Varying a nanobody against a plant PHD-type protein

The starting design is a nanobody that sits across several strands and a short helix of its target, a PHD-type domain-containing protein from Pentapetalae.

Target sequence: MAKAKAPRRTLDSYTVKPINKTVKPGDCVLMRPSDPSKPSYVAKIERIESDGRGPNVRVRVRWYYRPEESIGGRRQFHGSKEVFLSDHYDTQSADTIEGKCMVHSFKNYTKLDAVGNDDFFCRFEYNSSTGAFNPDRVAVYCKCEMPYNPDDLMVQCEGCSDWFHPACIEMSAEEAKRLDHFFCENCSSEGQKKLQNSHNTRQSDAKAETKRRRR

Starting nanobody: EVQLVESGGGLVQPGRSLTLSCAASGFTIIRRTMGWYRQAPGKQRELVAAISGSLTDYADSVKGRFTISRDNAKNSIYLQMNSLRPEDTALYYCALFRDGISDYDVDSVAYWGQGTQVTVSS

Predicted structure:
């Protein structure tokens, strides 16, 4: 089976008829997955091409991978809206585009007032050949020494400024939300505390974040 | 590093069946278009079958006899070859295509396996 090749030209934009949305290079889009039971694919449009004979419009994309799609699989610190910018470029029919989305930097994602269905974030580039990430080191927190998952509730120690998962320090989420001041095991041994019910806590509601480099 | 390793070839009698396997490493086969090609002595390498997600394509000469499939958990594709004929004798290659949309030209293949020999003879 063979298909005729036609001359191609680059388009500055294209309106995807079924969704009546105009896309252009640099836009992030949701695309129909080949397995309909799976979530939509996330891609960045690199260029838009036409064959010059009509509606056969194709997009050159750079794929974002969901953690489940990577060689290493989903890790506990991966956010539910996290995607990795891969080195996998591909050509797809523009008609597979289901809608537009936003892939935020990690910093900007954590500052969002609300996370919608079409909001994602990326903090890693992913090598689809080796499974390697760039950066290969990020700040870690808590005694579990894991990177920050923006979906996690954490409490900050006023002694060392590290962040801790309540579960890792045998604290319930309700206890964490009630704290006025928190000092971790290492910082609580002196007379520097009168514990009170007010707190410095964080969760993935896009407020603020603190991070440390992982060695 | 991308590697494609075929296995399952051999000598079989006409009318019998054989299953070829291609184990991929260095990438996940999710979202990829992959396929099987074959090359008989003195002939050009030709497409046998291709798979992209749930979509499959076959050469006319093998339709109804061969089935391509994938197992994402094993990062592998397979070729079930039934009702084998002497003209199916060839070196069979696993292929990874550059793009999800492909014309199946050999120039559209990014990586080839080493091949596994299938010989159909009485």

In the binder's CDR1 loop, Arg31 rests on the target's Tyr41 and Trp63, hydrogen-bonds to its Tyr64 backbone and forms a salt bridge with its Glu69. Binder Arg32 leans on target His88. In CDR3, Asp99 pairs with target Arg60, the Gly100 backbone bonds to target Asp90, and Ile101 lies against target Arg58, Thr91, Gln92 and Ser93. Numbering is sequential along each chain rather than by an antibody scheme.

All structures and outcomes here are computed, and none has been confirmed by experiment. Each candidate is made from the best design so far and compared with it.

What happens when R31W and R32H replace the arginines that meet target Tyr41, Trp63, Glu69 and His88? The candidate ranks far lower, with no reliable placement on the target. Rigid rings may be poor substitutes for these flexible, charged side chains, though either change could be responsible.

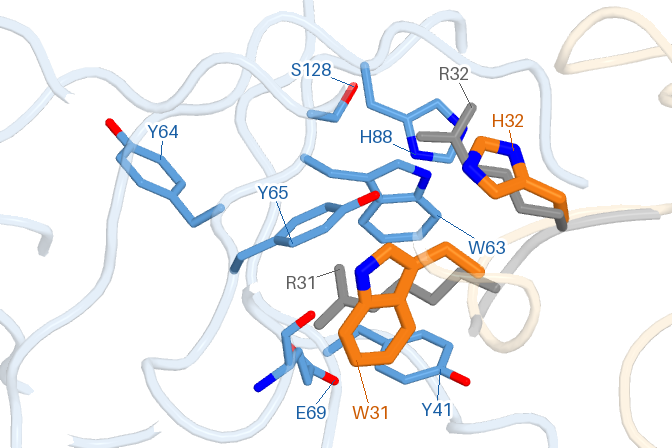
R31W and R32H overlaid on the earlier pose near target Tyr41, Trp63, Glu69 and His88, with old side chains gray, new ones orange and target residues blue. Dashes in these pictures mark polar contacts in a single prediction; the text counts only contacts that most of the models share.

What about T28Q, where the threonine only grazes target Tyr65, Glu69, Ile71 and Ser128? It is predicted to improve binding greatly and is carried forward. Gln28 packs against target Ile71, and binder Ile30 now meets target Tyr65. The longer side chain probably spans a gap that threonine leaves open.

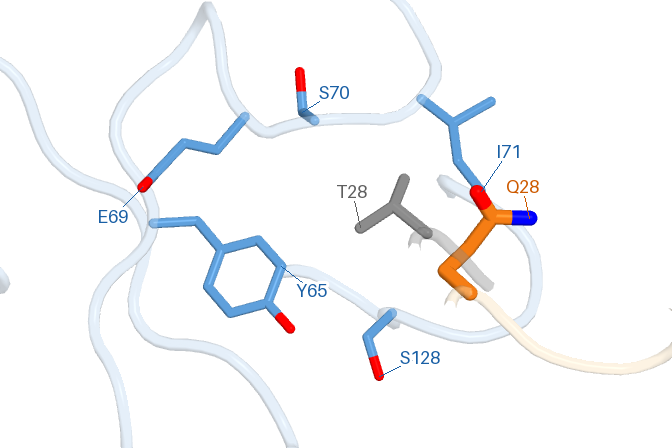
T28Q beside target Tyr65, Glu69, Ile71 and Ser128.

Can CDR3 take D99H and G100T, where Asp99 bonds to target Arg60 and Thr91, and Gly100 to target Asp90? Predicted binding is badly impaired, and no dependable pose emerges. Losing the negative charge, crowding the glycine's backbone, or both could explain it.

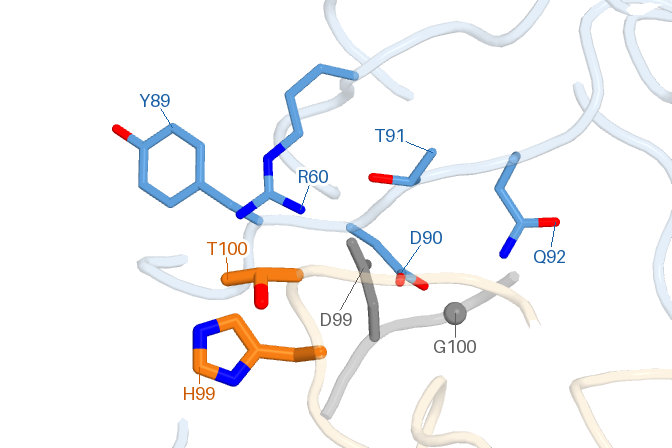
D99H and G100T overlaid on the earlier pose near target Arg60, Asp90 and Thr91.

How do R31V and I101S fare, shortening the arginine on target Tyr41, Trp63 and Tyr65 and the isoleucine on target Arg58 and Thr91? They rank far lower, leaving the binder's position uncertain. Both loops probably give up useful packing surface.

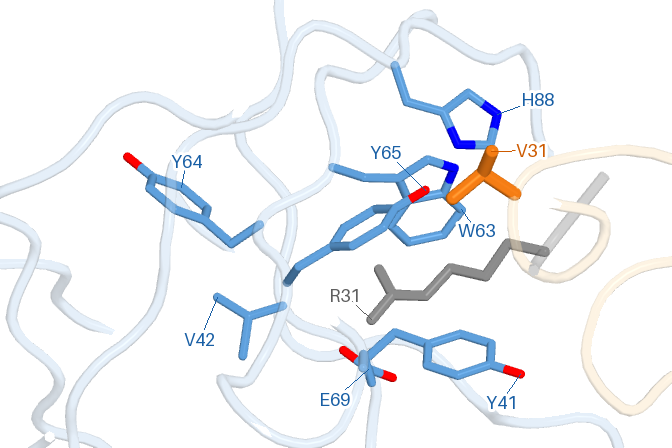
R31V overlaid on the earlier pose near target Tyr41, Trp63 and Glu69.

What do G26Y and S54A do, given that Gly26 has no steady partner and Ser54, in CDR2, bonds to the backbone of target Arg32? The pair ranks higher and both changes stay. The Tyr26 backbone hydrogen-bonds to target Ser129, while Ala54 settles against target Ser34. Tyrosine may steady a backbone that glycine leaves loose, but the credit cannot be divided.

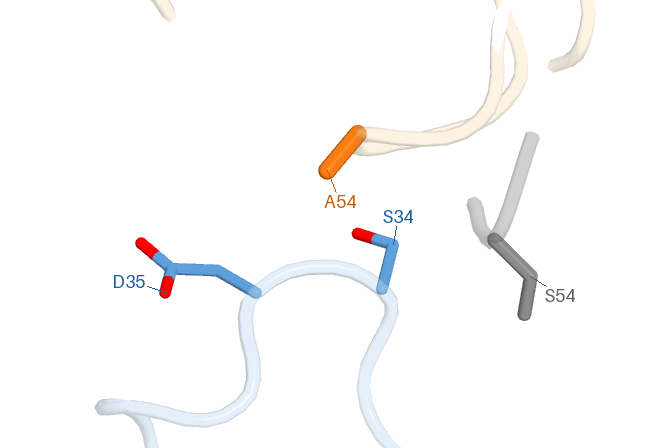
S54A near target Ser34 and Asp35, with the old binder overlaid on the new pose.

And R31M with S52Q, replacing the arginine paired with target Glu69 and a serine that just brushes target Ser34? This candidate ranks much lower and has no trustworthy pose. Methionine is long but lacks a polar tip for the glutamate, which may matter, as may the added bulk at binder position 52.

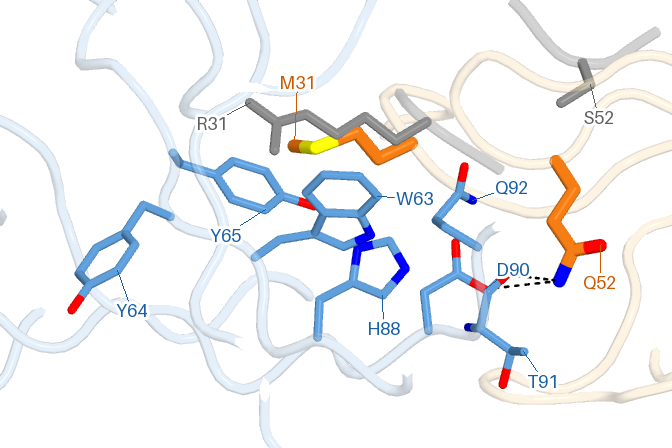
R31M and S52Q with target Trp63, Tyr65, His88 and Gln92.

What follows from Y26G and I30S, when Tyr26 bonds to target Ser129 and Ile30 rests on target Tyr65 and Glu69? Together they are predicted to impair binding severely, and the placement becomes unreliable. Earlier designs dock with Gly26, so suspicion falls more on the serine.

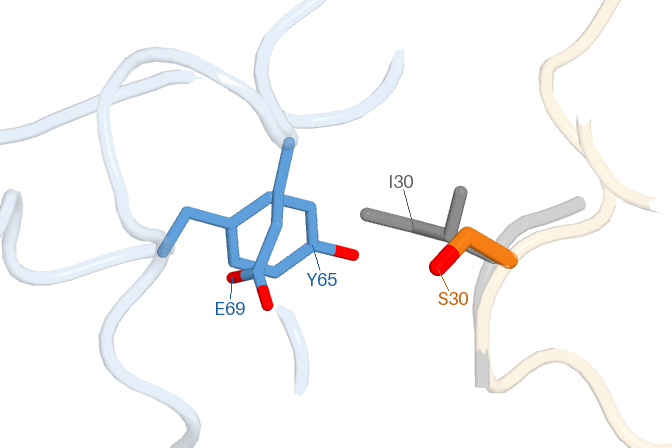
I30S beside target Tyr65 and Glu69.

What does I30S do alone at that contact with target Tyr65 and Glu69? It also ranks far lower. Ser30 merely skims target Tyr41, and binder Tyr26 and Gln28 lose their hydrogen bonds to the target. Isoleucine's hydrophobic bulk seems to hold this stretch of CDR1 in place.

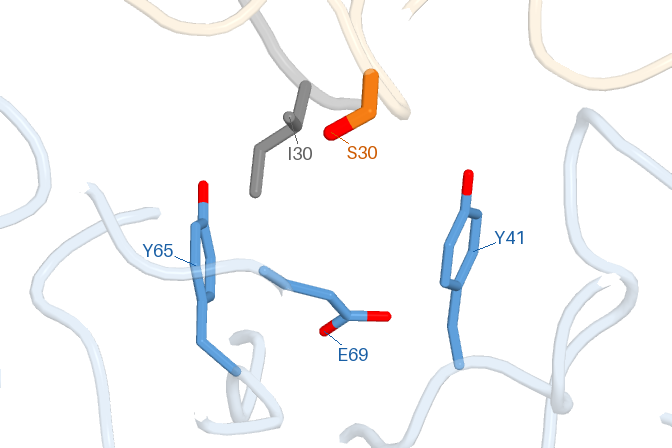
I30S with target Tyr41, Tyr65 and Glu69.

How about Y26W and R32L, at the binder's contacts with target Ser129 and His88? The ranking drops steeply, and no convincing pose is found. The larger ring may fit poorly, or leucine may lack the reach and polarity of arginine.

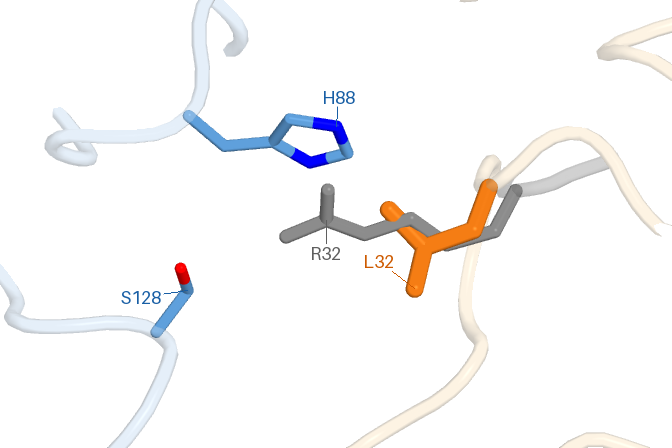
R32L near target His88 and Ser128.

Do D99S and G100H suit the spot where Asp99 engages target Arg60 and Thr91, and Gly100 bonds to target Asp90? They are predicted to impair binding heavily, with the pose left unresolved. Serine cannot supply a salt bridge, and histidine may be too large for the glycine's place.

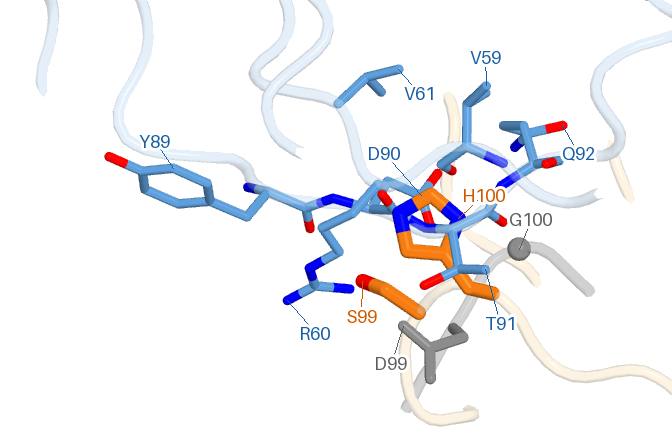
D99S and G100H overlaid on the earlier pose near target Arg60, Asp90 and Thr91.

What if R31Y replaces the arginine lying by target Tyr41, Trp63 and Glu69, while A54H replaces the alanine on target Ser34? Predicted binding is about unchanged, and neither change is kept. Tyr31 packs against the target's aromatic rings and hydrogen-bonds to its Glu69. His54 touches target Tyr41 and Thr96 and bonds to the target's Gln92 and Arg32 backbone, while binder Gly53 gains backbone hydrogen bonds. Tyrosine may reproduce arginine's mix of flat surface and polar tip, although gains in CDR2 could be masking a loss.

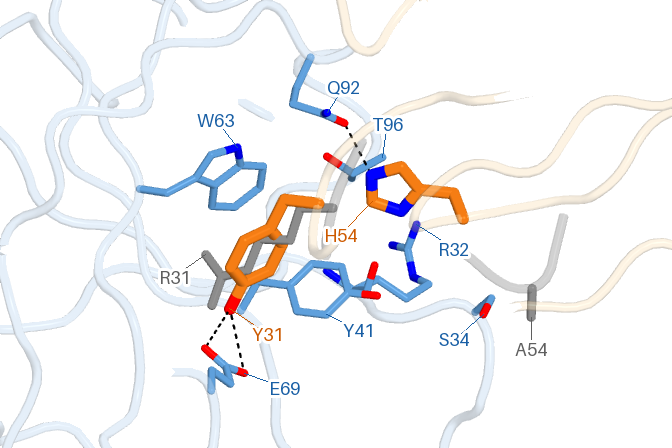
R31Y and A54H among target Arg32, Tyr41, Trp63, Glu69, Gln92 and Thr96.

How does R32Y fare at the binder arginine that leans on target His88? It ranks lower. Tyr32 keeps that contact and CDR2 gains some, but binder Tyr26 and Gln28 lose their hydrogen bonds to the target. Accommodating the ring may shift CDR1.

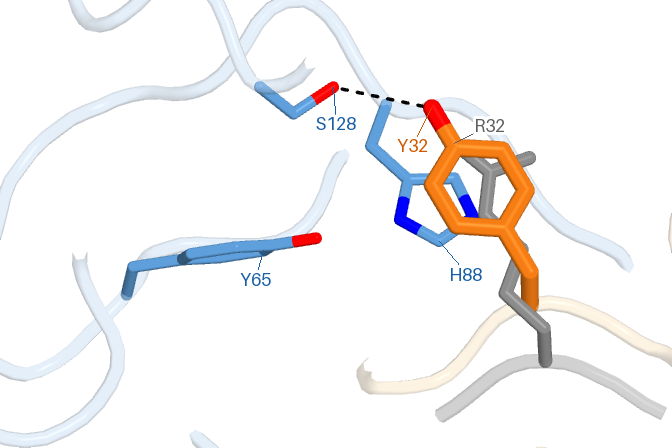
R32Y beside target Tyr65, His88 and Ser128.

What about reverting with Q28T, now that Gln28 lies against the target's Ile71, Tyr126 and Ser128 and hydrogen-bonds to its Tyr126 and Glu69 backbone? The candidate ranks far lower. Thr28 manages only a bond to the backbone of target Ser128, and binder Tyr26 lets go of target Ser129. New CDR2 contacts do not compensate, which again suggests that glutamine's reach matters.

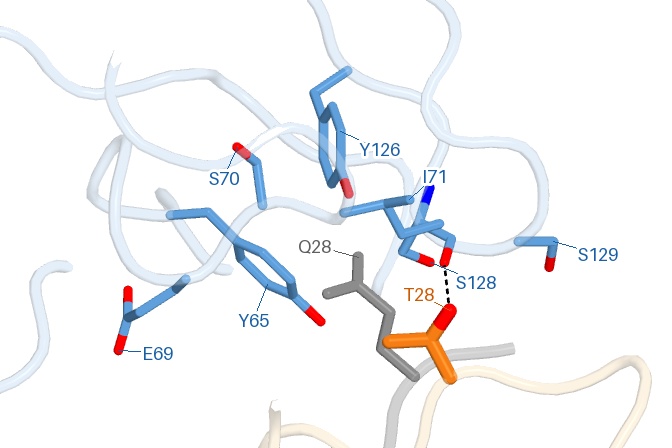
Q28T near target Glu69, Ile71, Tyr126 and Ser128.

And if that same Q28T comes with F27T, at a phenylalanine that hardly meets target Ser128 and Ser129? The pair is predicted to impair binding. Thr27 stays marginal, Thr28 rests on target Tyr65, and binder Ile30 loses its contact with that ring. The contacts do not clearly explain why this costs less than Q28T alone.

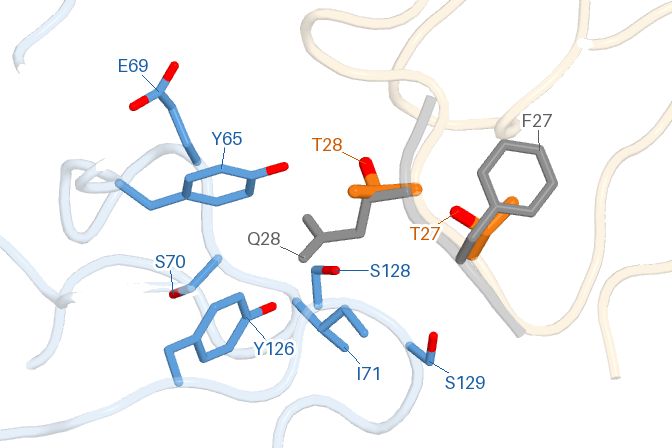
F27T and Q28T near target Tyr65, Ile71, Ser128 and Ser129.

What does D99V do to an aspartate that bonds to target Arg60 and Thr91 but sits near the like charge of target Asp90? It ranks far lower, without a credible pose. This single change suggests that the salt bridge and hydrogen bonding outweigh any repulsion.

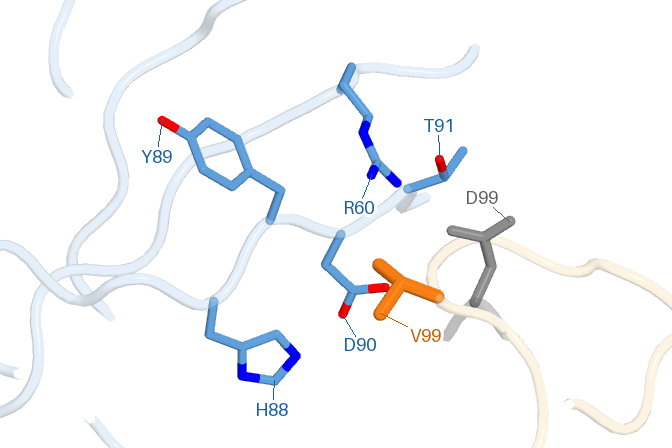
D99V overlaid on the earlier pose near target Arg60, Asp90 and Thr91.

What comes of G53F and A54Y, where Gly53 barely reaches target Ser34 and Ala54 rests on it? They are predicted to improve binding, giving a new best design so far. Phe53 packs against target Tyr41, Trp63, Gln92 and Thr96, and its backbone bonds to target Ser34. Tyr54 also meets target Thr96, and binder Asp99 gains a bond to the backbone of target Thr91. The rings probably cover surface that the small residues leave bare, though neither is tested alone.

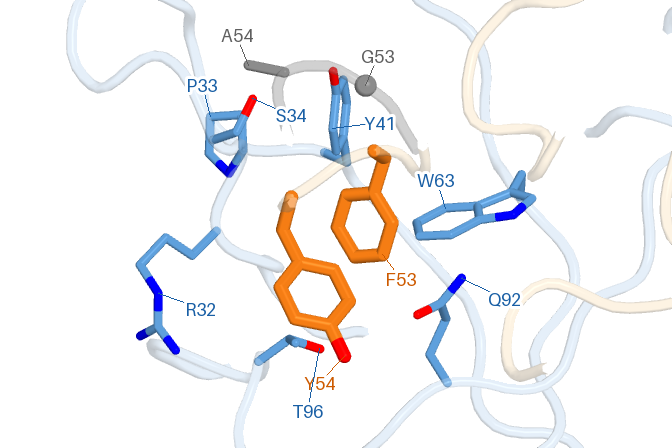
G53F and A54Y among target Ser34, Tyr41, Trp63, Gln92 and Thr96.

Can Y26K and G100Q replace residues that bond to target Ser129 and Asp90 through their backbones alone? The result ranks far lower. Lys26 scarcely touches target Ser129. Gln100 lies against target Thr91, and although CDR3 gains backbone bonds, Asp99 loses its earlier hydrogen bonds to that threonine. A side chain at binder position 100 may rearrange the loop, but the lysine could share the blame.

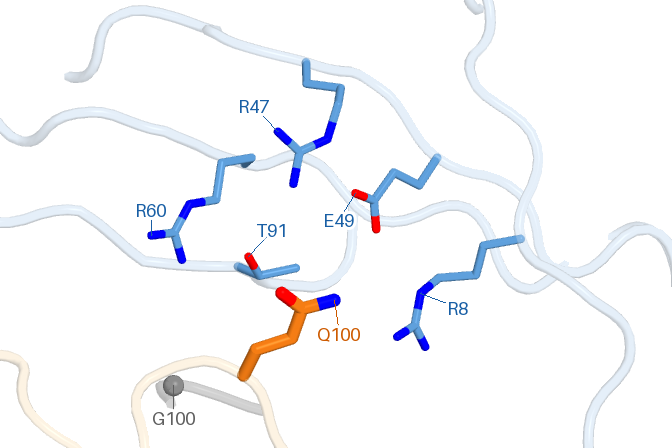
G100Q near target Arg60 and Thr91, with the old binder overlaid on the new pose.

The best design overall carries G26Y, T28Q, G53F and S54Y, the last by way of alanine. It ranks far higher than the start, and its interface is predicted with confidence.

Final nanobody: EVQLVESGGGLVQPGRSLTLSCAASYFQIIRRTMGWYRQAPGKQRELVAAISFYLTDYADSVKGRFTISRDNAKNSIYLQMNSLRPEDTALYYCALFRDGISDYDVDSVAYWGQGTQVTVSS

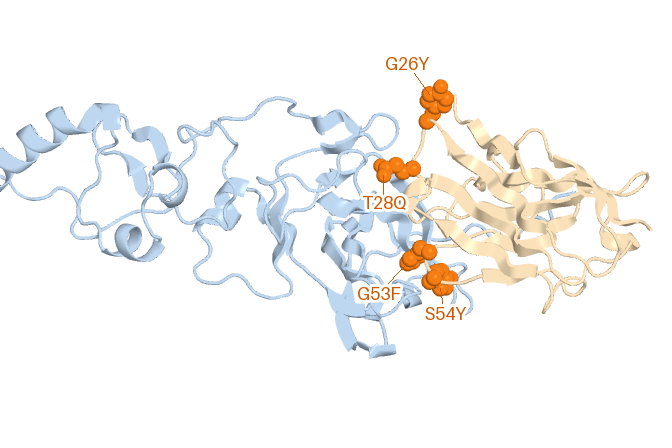
The final complex, with the target pale blue, the binder pale orange and side chains that differ from the start as orange spheres.

The predictions favor a binder that engages this target with all three loops. In CDR1, that means a long, polar Gln28 reaching target Glu69, Ile71 and Tyr126, a hydrophobic Ile30 on target Tyr65, and Arg32 against target His88. Binder position 31 appears to need both packing on target Tyr41 and Trp63 and a polar tip for target Glu69, which arginine supplies and tyrosine may too. Tyr26 is favored, though only as part of a paired change.

In CDR2, the predictions favor the aromatic pair Phe53 and Tyr54 over the target's Tyr41, Trp63 and Thr96. In CDR3, they favor an acidic Asp99 facing target Arg60, with Gly100 and Ile101 best left alone on the evidence of paired changes. The things to avoid in the binder are shortening position 28 or 30, putting a ring at 32, removing the charge at 99 and, probably, adding a side chain at 100.